# Antibody substitutions against methionyl-tRNA synthetase

Target, methionyl-tRNA synthetase: MSHSEVYKWFELYFPQYAGDKVETWFQNGKNSIRIRQKNHQEFIFTFNNEGNWRFETVESFMNGLRGGKK

Starting Fv, with heavy (HC) and light (LC) chains each numbered sequentially: VH: EVQLVQSGAEVKKPGSSVKVSCKASGYTFSSYAISWVRQAPGQGLEWMGEIFISSDTTYYAQKFQGRVTITADESTSTAYMELSSLRSEDTAVYYCARKGRNGFELDYWGQGTLVTVSS VL: NFMLTQPHSVSESPGKTVTISCTRSSGSFRYSPLQWYQQRPGSAPTTVIYRVNKRPSGVPDRFSGSIDSSSNSASLTISGLKTEDEADYYCQSVDVDLKQKVFGGGTKLTVL

Backbone model:
């Protein structure tokens, strides 16, 4: 899936965080984007092969990379 | 017990408008989107549009763009669908349905509202 | 934008297995949400499958769903058919470009 298509799914799932609330967004790896809000919050949106997704803060994403599941 | 209770049946003349209500109970109204789906007699389901209540964001099917208005009133936990410039092919049962929070399934449906457009 | 095509009707005997197809006209079902609804006469639809192959609480495990990416089609399979399964069945997906839900044309299941 292209990163532009991932953003379209993000926009459709989470309109409250999309549109004019977005400052910029960019790639975060395969099927994954990082979204920067105008209010300086940042989120990760990732789409998997089964049509499921994960939407989380950058802090939560980084904790998962460090194996910090709780 | 999630419930969506719709307003009663209506008979309308061509060229008029109809506004159908959908009162939600048993959940936090603003946390879920509401879709409107219609079904003409003997026909299939047709999606009309959807409102995301917390963001006041509305999406419309292209076929109905310009004729349909979907709104919500959080103080009464009620969604509305208004269809203008009615014609005989708008005769149908109109359903409201709640979109699942983390998906695109319509998990709870209202009982339906029959709108008959006749001269 | 795309269409979802279903057979107009299918029939099968009690105790047997039926499969209802849903074919997407353009673009891939891969990564796409897919739901199946059952509608009995005079009633609102109810969900029998969501997210391709998940069953809501209360839906029997004889209902199952799948996607075949090579034919770009989805299937609802009902095994151990019962007369109460006689209903109309609709598939539903999402057009992400148009931000629209898309329903299939519906399939009338007759249990003979």
């Amino acid at each position: 899936m292209s990163h532009s298509e991932v953003y379209k799914w993000f926009e459709l799932y989470f309109p409250q965080y999309a549109g004019d609330k977005v400052e910029t967004w960019f790639q975060n790896g395969k099927n994954s984007i990082r979204i920067r809000q105008k209010n300086h919050q940042e989120f990760i949106f990732t789409f998997n092969n089964e049509g499921n997704w994960r939407f989380e803060t950058v802090e939560s994403f980084m904790n998962g990379l460090r194996g910090g599941k709780k | 017990e999630v419930q969506l209770v719709q307003s009663g049946a209506e008979v309308k003349k061509p060229g008029s408008s109809v506004k159908v209500s959908c009162k939600a109970s048993g959940y936090t109204f603003s946390s879920y989107a509401i879709s409107w789906v219609r079904q003409a007699p003997g026909q299939g389901l047709e999606w009309m549009g959807e409102i995301f209540i917390s963001s006041d964001t509305t999406y419309y099917a292209q076929k109905f763009q310009g004729r349909v208005t979907i709104t919500a009133d959080e103080s009464t936990s009620t969604a509305y669908m208004e269809l203008s410039s009615l014609r005989s092919e708008d005769t149908a049962v109109y359903y409201c349905a709640r979109k699942g929070r983390n998906g695109f399934e319509l998990d709870y449906w209202g009982q339906g509202t029959l709108v008959t457009v006749s001269s | 934008n795309f269409m979802l095509t279903q057979p107009h009707s299918v029939s099968e005997s009690p105790g047997k297995t039926v499969t209802i197809s849903c074919t997407r006209s353009s673009g891939s079902f891969r990564y796409s949400p897919l739901q199946w609804y059952q509608q009995r006469p005079g009633s609102a639809p109810t969900t029998v499958i969501y997210r391709v192959n998940k069953r809501p609480s209360g839906v029997p495990d004889r209902f199952s769903g799948s996607i075949d990416s090579s034919s770009n089609s989805a299937s609802l399979t009902i095994s151990g058919l019962k007369t109460e399964d006689e209903a109309d069945y609709y598939c539903q997906s999402v057009d992400v470009d148009l931000k629209q839900k898309v329903f299939g044309g519906g399939t009338k299941l007759t249990v003979l």

All structures are computer models, and every effect on binding is predicted by scoring them rather than measured.

## HC T57I / LC R30Y

What happens with isoleucine in CDR-H2 and tyrosine in CDR-L1?

Result: Predicted binding is about the same, so the starting design remains the incumbent. LC Y30 packs against and hydrogen-bonds to target N49, which arginine only grazes, while HC position 57 loosens on target P15. HC N102 gains a backbone hydrogen bond with target W53. Gains and losses may cancel.

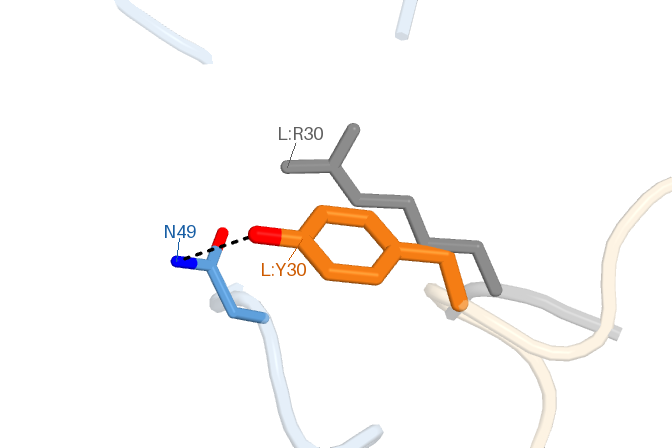
LC R30Y beside target N49, with the old side chain gray, the new one orange and the target blue. Throughout, dashed lines are the polar contacts of just the one model drawn; the text counts only contacts that most of the models share.

## LC R30S

How does a small serine fare at this CDR-L1 position?

Result: Computed binding holds level, and the incumbent stays. The faint contact with target N49 disappears while LC V96 picks up target L12, suggesting that the arginine contributes little.

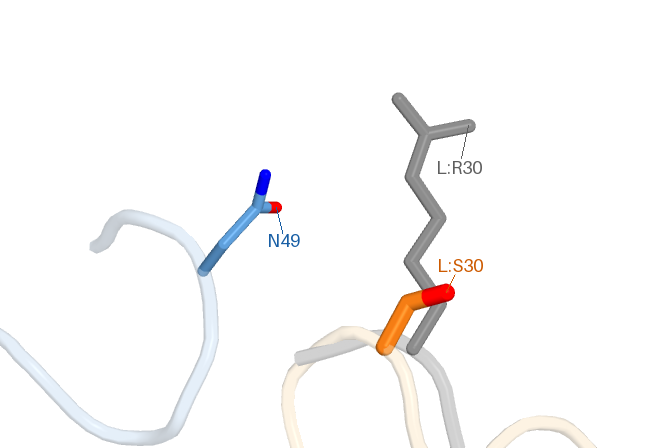
LC R30S beside target N49.

## LC Y31F

Does this CDR-L1 tyrosine need its hydroxyl?

Result: The variant ties with the incumbent by the score and is not kept. Phenylalanine retains target M1 but loses the packing against F47, N48 and N49 and the hydrogen bond to N49. Those contacts appear dispensable.

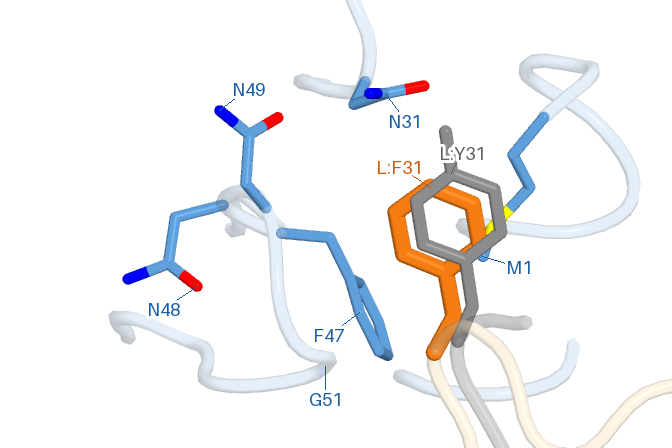
LC Y31F among target M1, F47, N48 and N49.

## LC Y31V

What if valine replaces the same tyrosine?

Result: Again predicted binding hardly moves, leaving the incumbent in place. Valine meets target M1 and W9, so a small hydrophobic group may suffice. Elsewhere, LC V96 gains target L12 and HC T57 loses target P15.

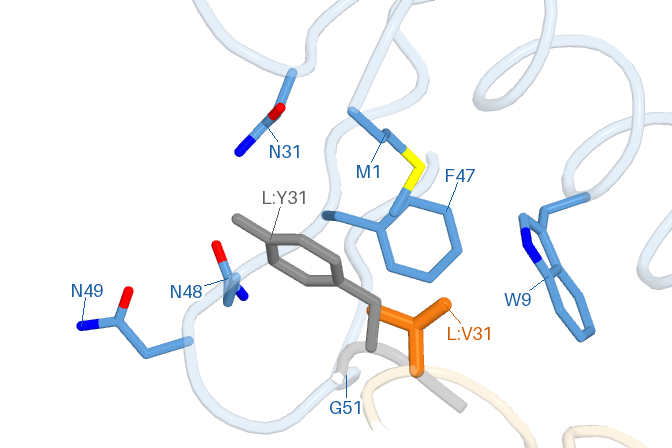
LC Y31V among target M1, W9, F47 and N49.

## LC V96E

What does glutamate do at this CDR-L3 position?

Result: Computed binding goes down sharply, and valine stays. Valine lies against target K8 and W9, whereas the variant cannot be placed reliably. Burying a charge beside tryptophan may cost more than the nearby lysine repays.

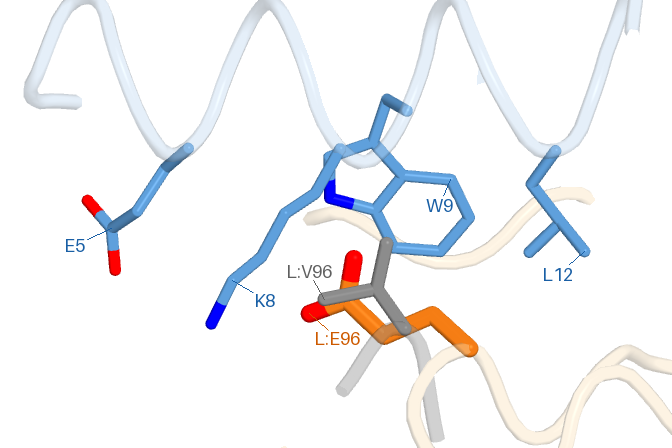
LC V96E near target E5, K8, W9 and L12.

## LC D97G

How does glycine compare with the adjacent aspartate?

Result: The variant is less likely to bind, by the model, and is dropped. Aspartate forms a salt bridge with target K8, and with glycine no dependable pose emerges. Lost charge or added loop flexibility could be responsible.

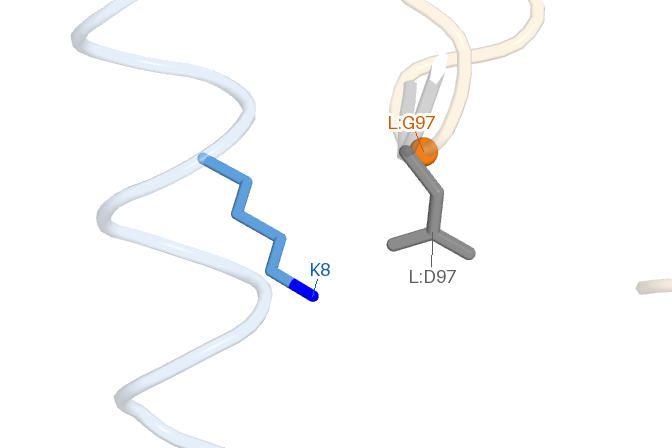
LC D97G beside target K8.

## HC T57I

What does the CDR-H2 isoleucine do alone?

Result: Predicted binding is stronger, making this the new incumbent. Isoleucine only brushes target P15, where threonine packs, so the local contact does not explain the gain. Elsewhere, LC Y31 gains a hydrogen bond to target N31, LC V96 reaches target L12, and HC S55 eases off target Q16. LC R30Y may have masked the benefit earlier.

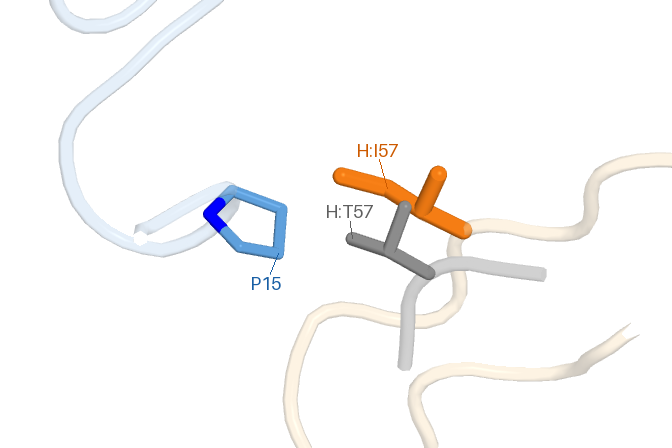
HC T57I beside target P15.

## HC S55I / HC N102Y

What follows from larger side chains in CDR-H2 and CDR-H3?

Result: Computed binding goes up, and both substitutions enter the incumbent. HC I55 rests against target P15 and Q16, which serine only skims. HC Y102 keeps asparagine's contact with target W53 and adds F14. Either could bury more nonpolar surface, and this variant cannot separate them.

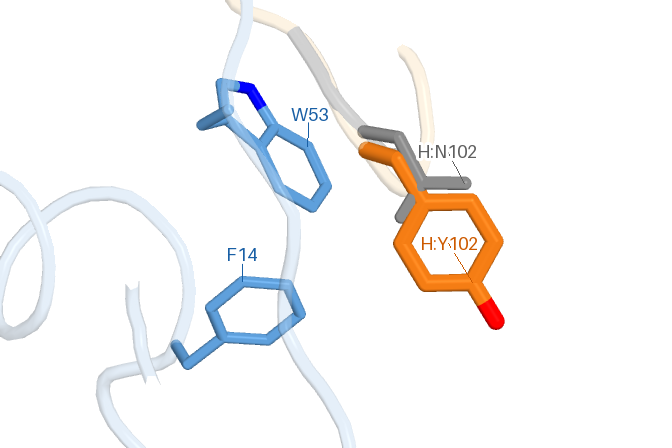
HC N102Y with target F14 and W53.

## HC I55S

What if position 55 returns to serine?

Result: Predicted binding is essentially unchanged, and the incumbent keeps isoleucine. Serine gives up the packing against target P15 and Q16, while HC I57 settles onto P15. This points to HC N102Y as the main source of the preceding gain.

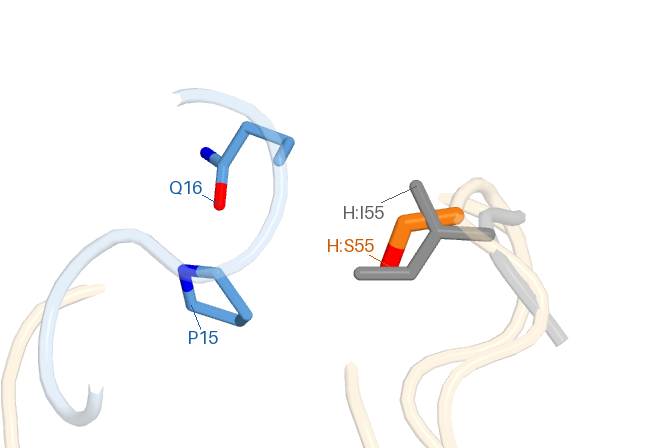
HC I55S with target P15 and Q16.

## LC R30H / LC D95I

How do histidine in CDR-L1 and isoleucine in CDR-L3 fare together?

Result: The pair is far inferior by the score and is discarded. In the incumbent, LC R30 hydrogen-bonds to the backbone of target N49, and LC D95 has no lasting target contact. The variant's placement is uncertain. Aspartate might support the loop's shape, but neither substitution is isolated.

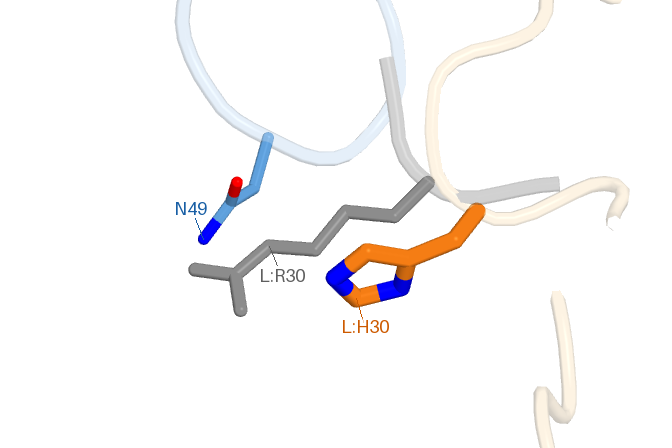
LC R30H beside target N49.

## HC R101K

Does exchanging arginine for lysine in CDR-H3 matter?

Result: By the model, the variant is about as likely to bind, and arginine stays. Neither residue holds a contact with the target, and both are positive, which probably explains the tie.

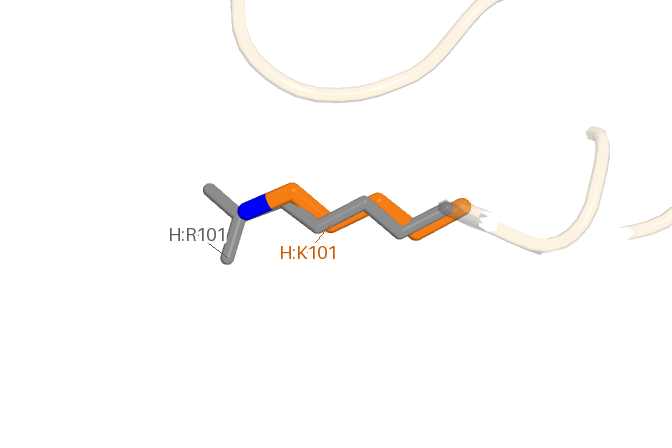
HC R101K, with no target residue close enough to draw.

## LC D97T

What is the effect of threonine at this CDR-L3 position?

Result: Predicted binding is much weaker, so the incumbent stands. The salt bridge to target K8 vanishes and the binder shifts. HC F104 trades target W9 and L12 for W53, HC Y102 gains target F55, and LC Y31 loses its hydrogen bond to target N31. Together with the glycine variant, this suggests that the negative charge anchors the pose.

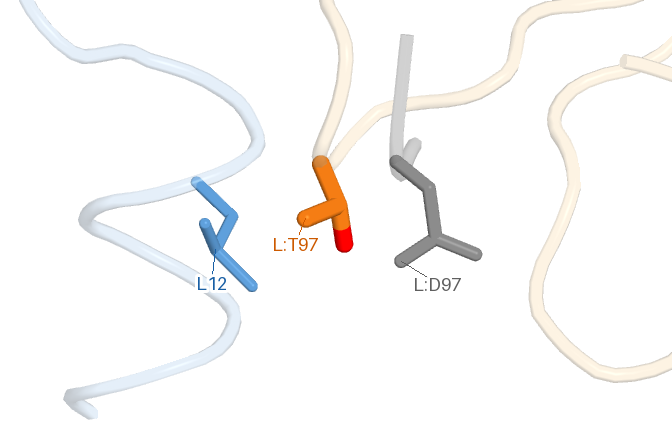
LC D97T near target L12, with the old binder laid onto the new pose.

## HC F104G

What happens when glycine replaces this CDR-H3 phenylalanine?

Result: Computed binding goes down steeply, and phenylalanine is retained. Its ring covers W9, L12 and Y13 on a target helix, and without it the model finds no convincing arrangement. Glycine probably leaves that hydrophobic patch unfilled.

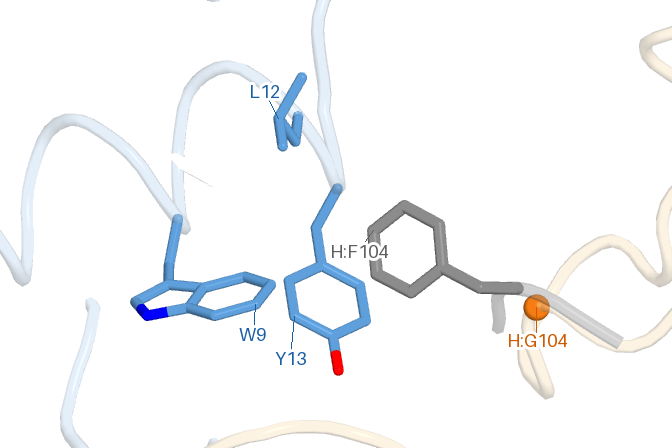
HC F104G laid onto the earlier design's pose, with target W9, L12 and Y13.

## LC S32V / LC D95S

What comes of valine in CDR-L1 with serine in CDR-L3?

Result: The variant is far less likely to bind, by the model, and is set aside. LC S32 only grazes target W9 and LC D95 has no steady target partner, so direct contacts do not explain why the pose becomes unreliable. Both pairs that replace LC D95 fare badly, hinting at a structural role without proving one.

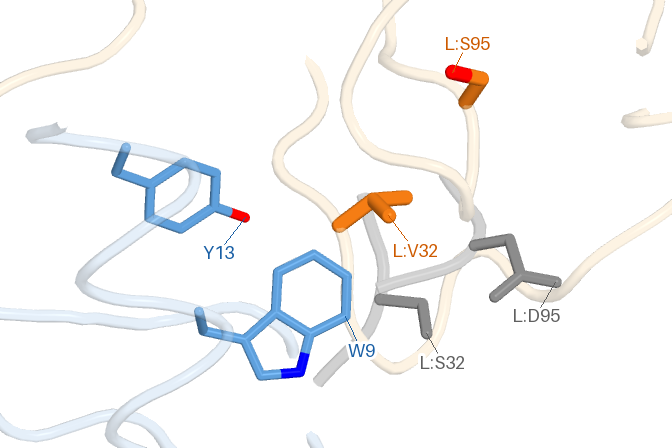
LC S32V / LC D95S near target W9 and Y13.

## LC V94T

How does threonine compare with the similarly shaped valine in CDR-L3?

Result: By the score it is greatly inferior, and valine stays. Valine sits against target W9, while the variant has no trustworthy pose. A hydroxyl in place of a methyl probably suits this nonpolar contact poorly.

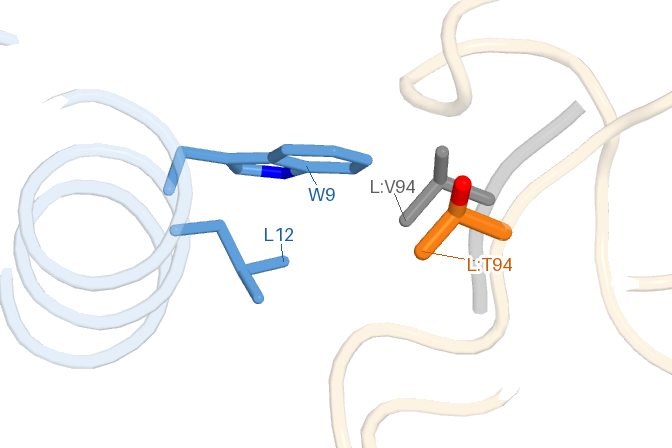
LC V94T near target W9 and L12.

## LC Y31N

What does asparagine do in place of the CDR-L1 tyrosine?

Result: Predicted binding is weaker, and the incumbent holds. Asparagine still meets target M1 and F47 but loses target G51 and the hydrogen bond to target N31, and the pose moves. Since phenylalanine and valine are tolerated in the starting design, hydrophobicity seems to matter more than the ring.

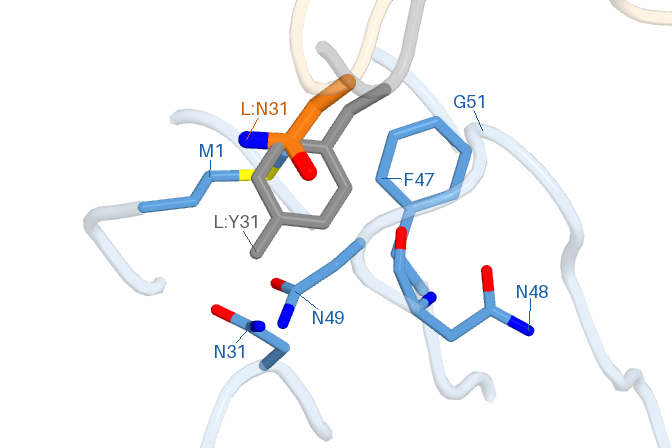
LC Y31N among target M1, N31, F47 and G51.

## HC F52N

What does asparagine do in place of the CDR-H2 phenylalanine?

Result: The variant is superior by the score and becomes the incumbent. Asparagine barely reaches target P15, where the ring packs, and HC F104 loses target W9. These contacts do not explain the improvement.

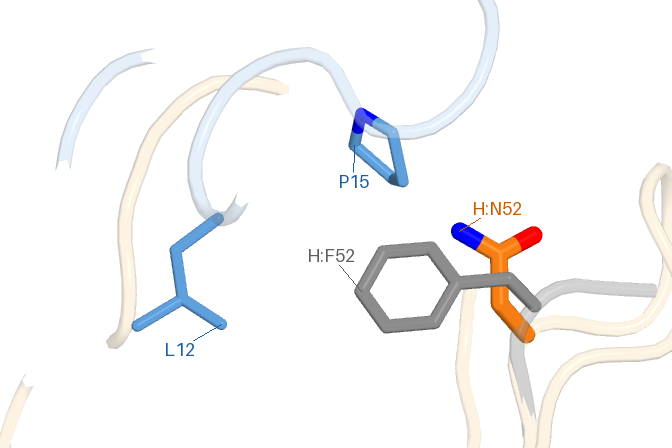
HC F52N near target L12 and P15.

## LC R30M

How does uncharged methionine fare at this CDR-L1 position?

Result: Computed binding is about level, so arginine remains. Methionine exchanges the hydrogen bond to the backbone of target N49 for packing against target E50, apparently an even trade.

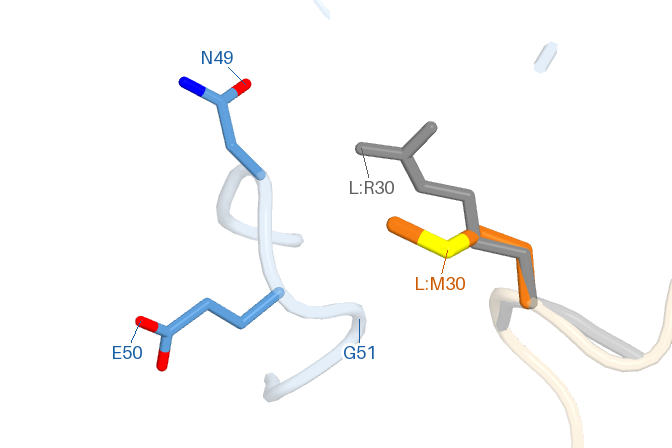
LC R30M near target N49, E50 and G51.

## The resulting design

The best design carries HC F52N/S55I/T57I/N102Y with an unchanged LC. Its interface is confidently modelled, and its predicted binding is much stronger than the starting design's.

Final sequence: VH: EVQLVQSGAEVKKPGSSVKVSCKASGYTFSSYAISWVRQAPGQGLEWMGEINISIDITYYAQKFQGRVTITADESTSTAYMELSSLRSEDTAVYYCARKGRYGFELDYWGQGTLVTVSS VL: NFMLTQPHSVSESPGKTVTISCTRSSGSFRYSPLQWYQQRPGSAPTTVIYRVNKRPSGVPDRFSGSIDSSSNSASLTISGLKTEDEADYYCQSVDVDLKQKVFGGGTKLTVL

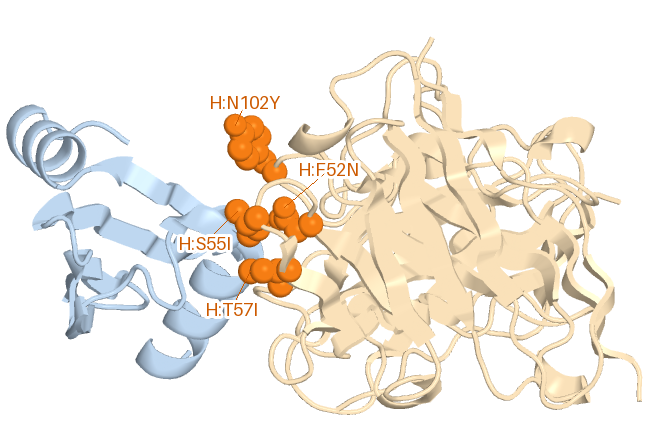
The final complex, with the target pale blue, the binder pale orange and side chains that differ from the start as orange spheres.

## What this target wants from a binder

The predictions favor hydrophobic cover for target W9, L12 and Y13, supplied by a ring at HC 104 and small nonpolar residues at LC 33, 94 and 96. They also favor aspartate at LC 97 opposite target K8. LC K99 forms another salt bridge, with target E11, though no variant tests it.

Around this core, the model prefers tyrosine at HC 102 against target F14 and a hydrophobic residue at LC 31 against target M1. It also prefers HC N52 and I57, for reasons the contacts leave unclear. HC 55, HC 101 and LC 30 tolerate the single substitutions tried.

The predictions argue against polarity at LC 31 or 94 in place of hydrophobic surface, negative charge at LC 96, and removal of the LC 97 charge or the HC 104 ring. Replacing LC D95 also looks risky, although that evidence comes only from paired substitutions.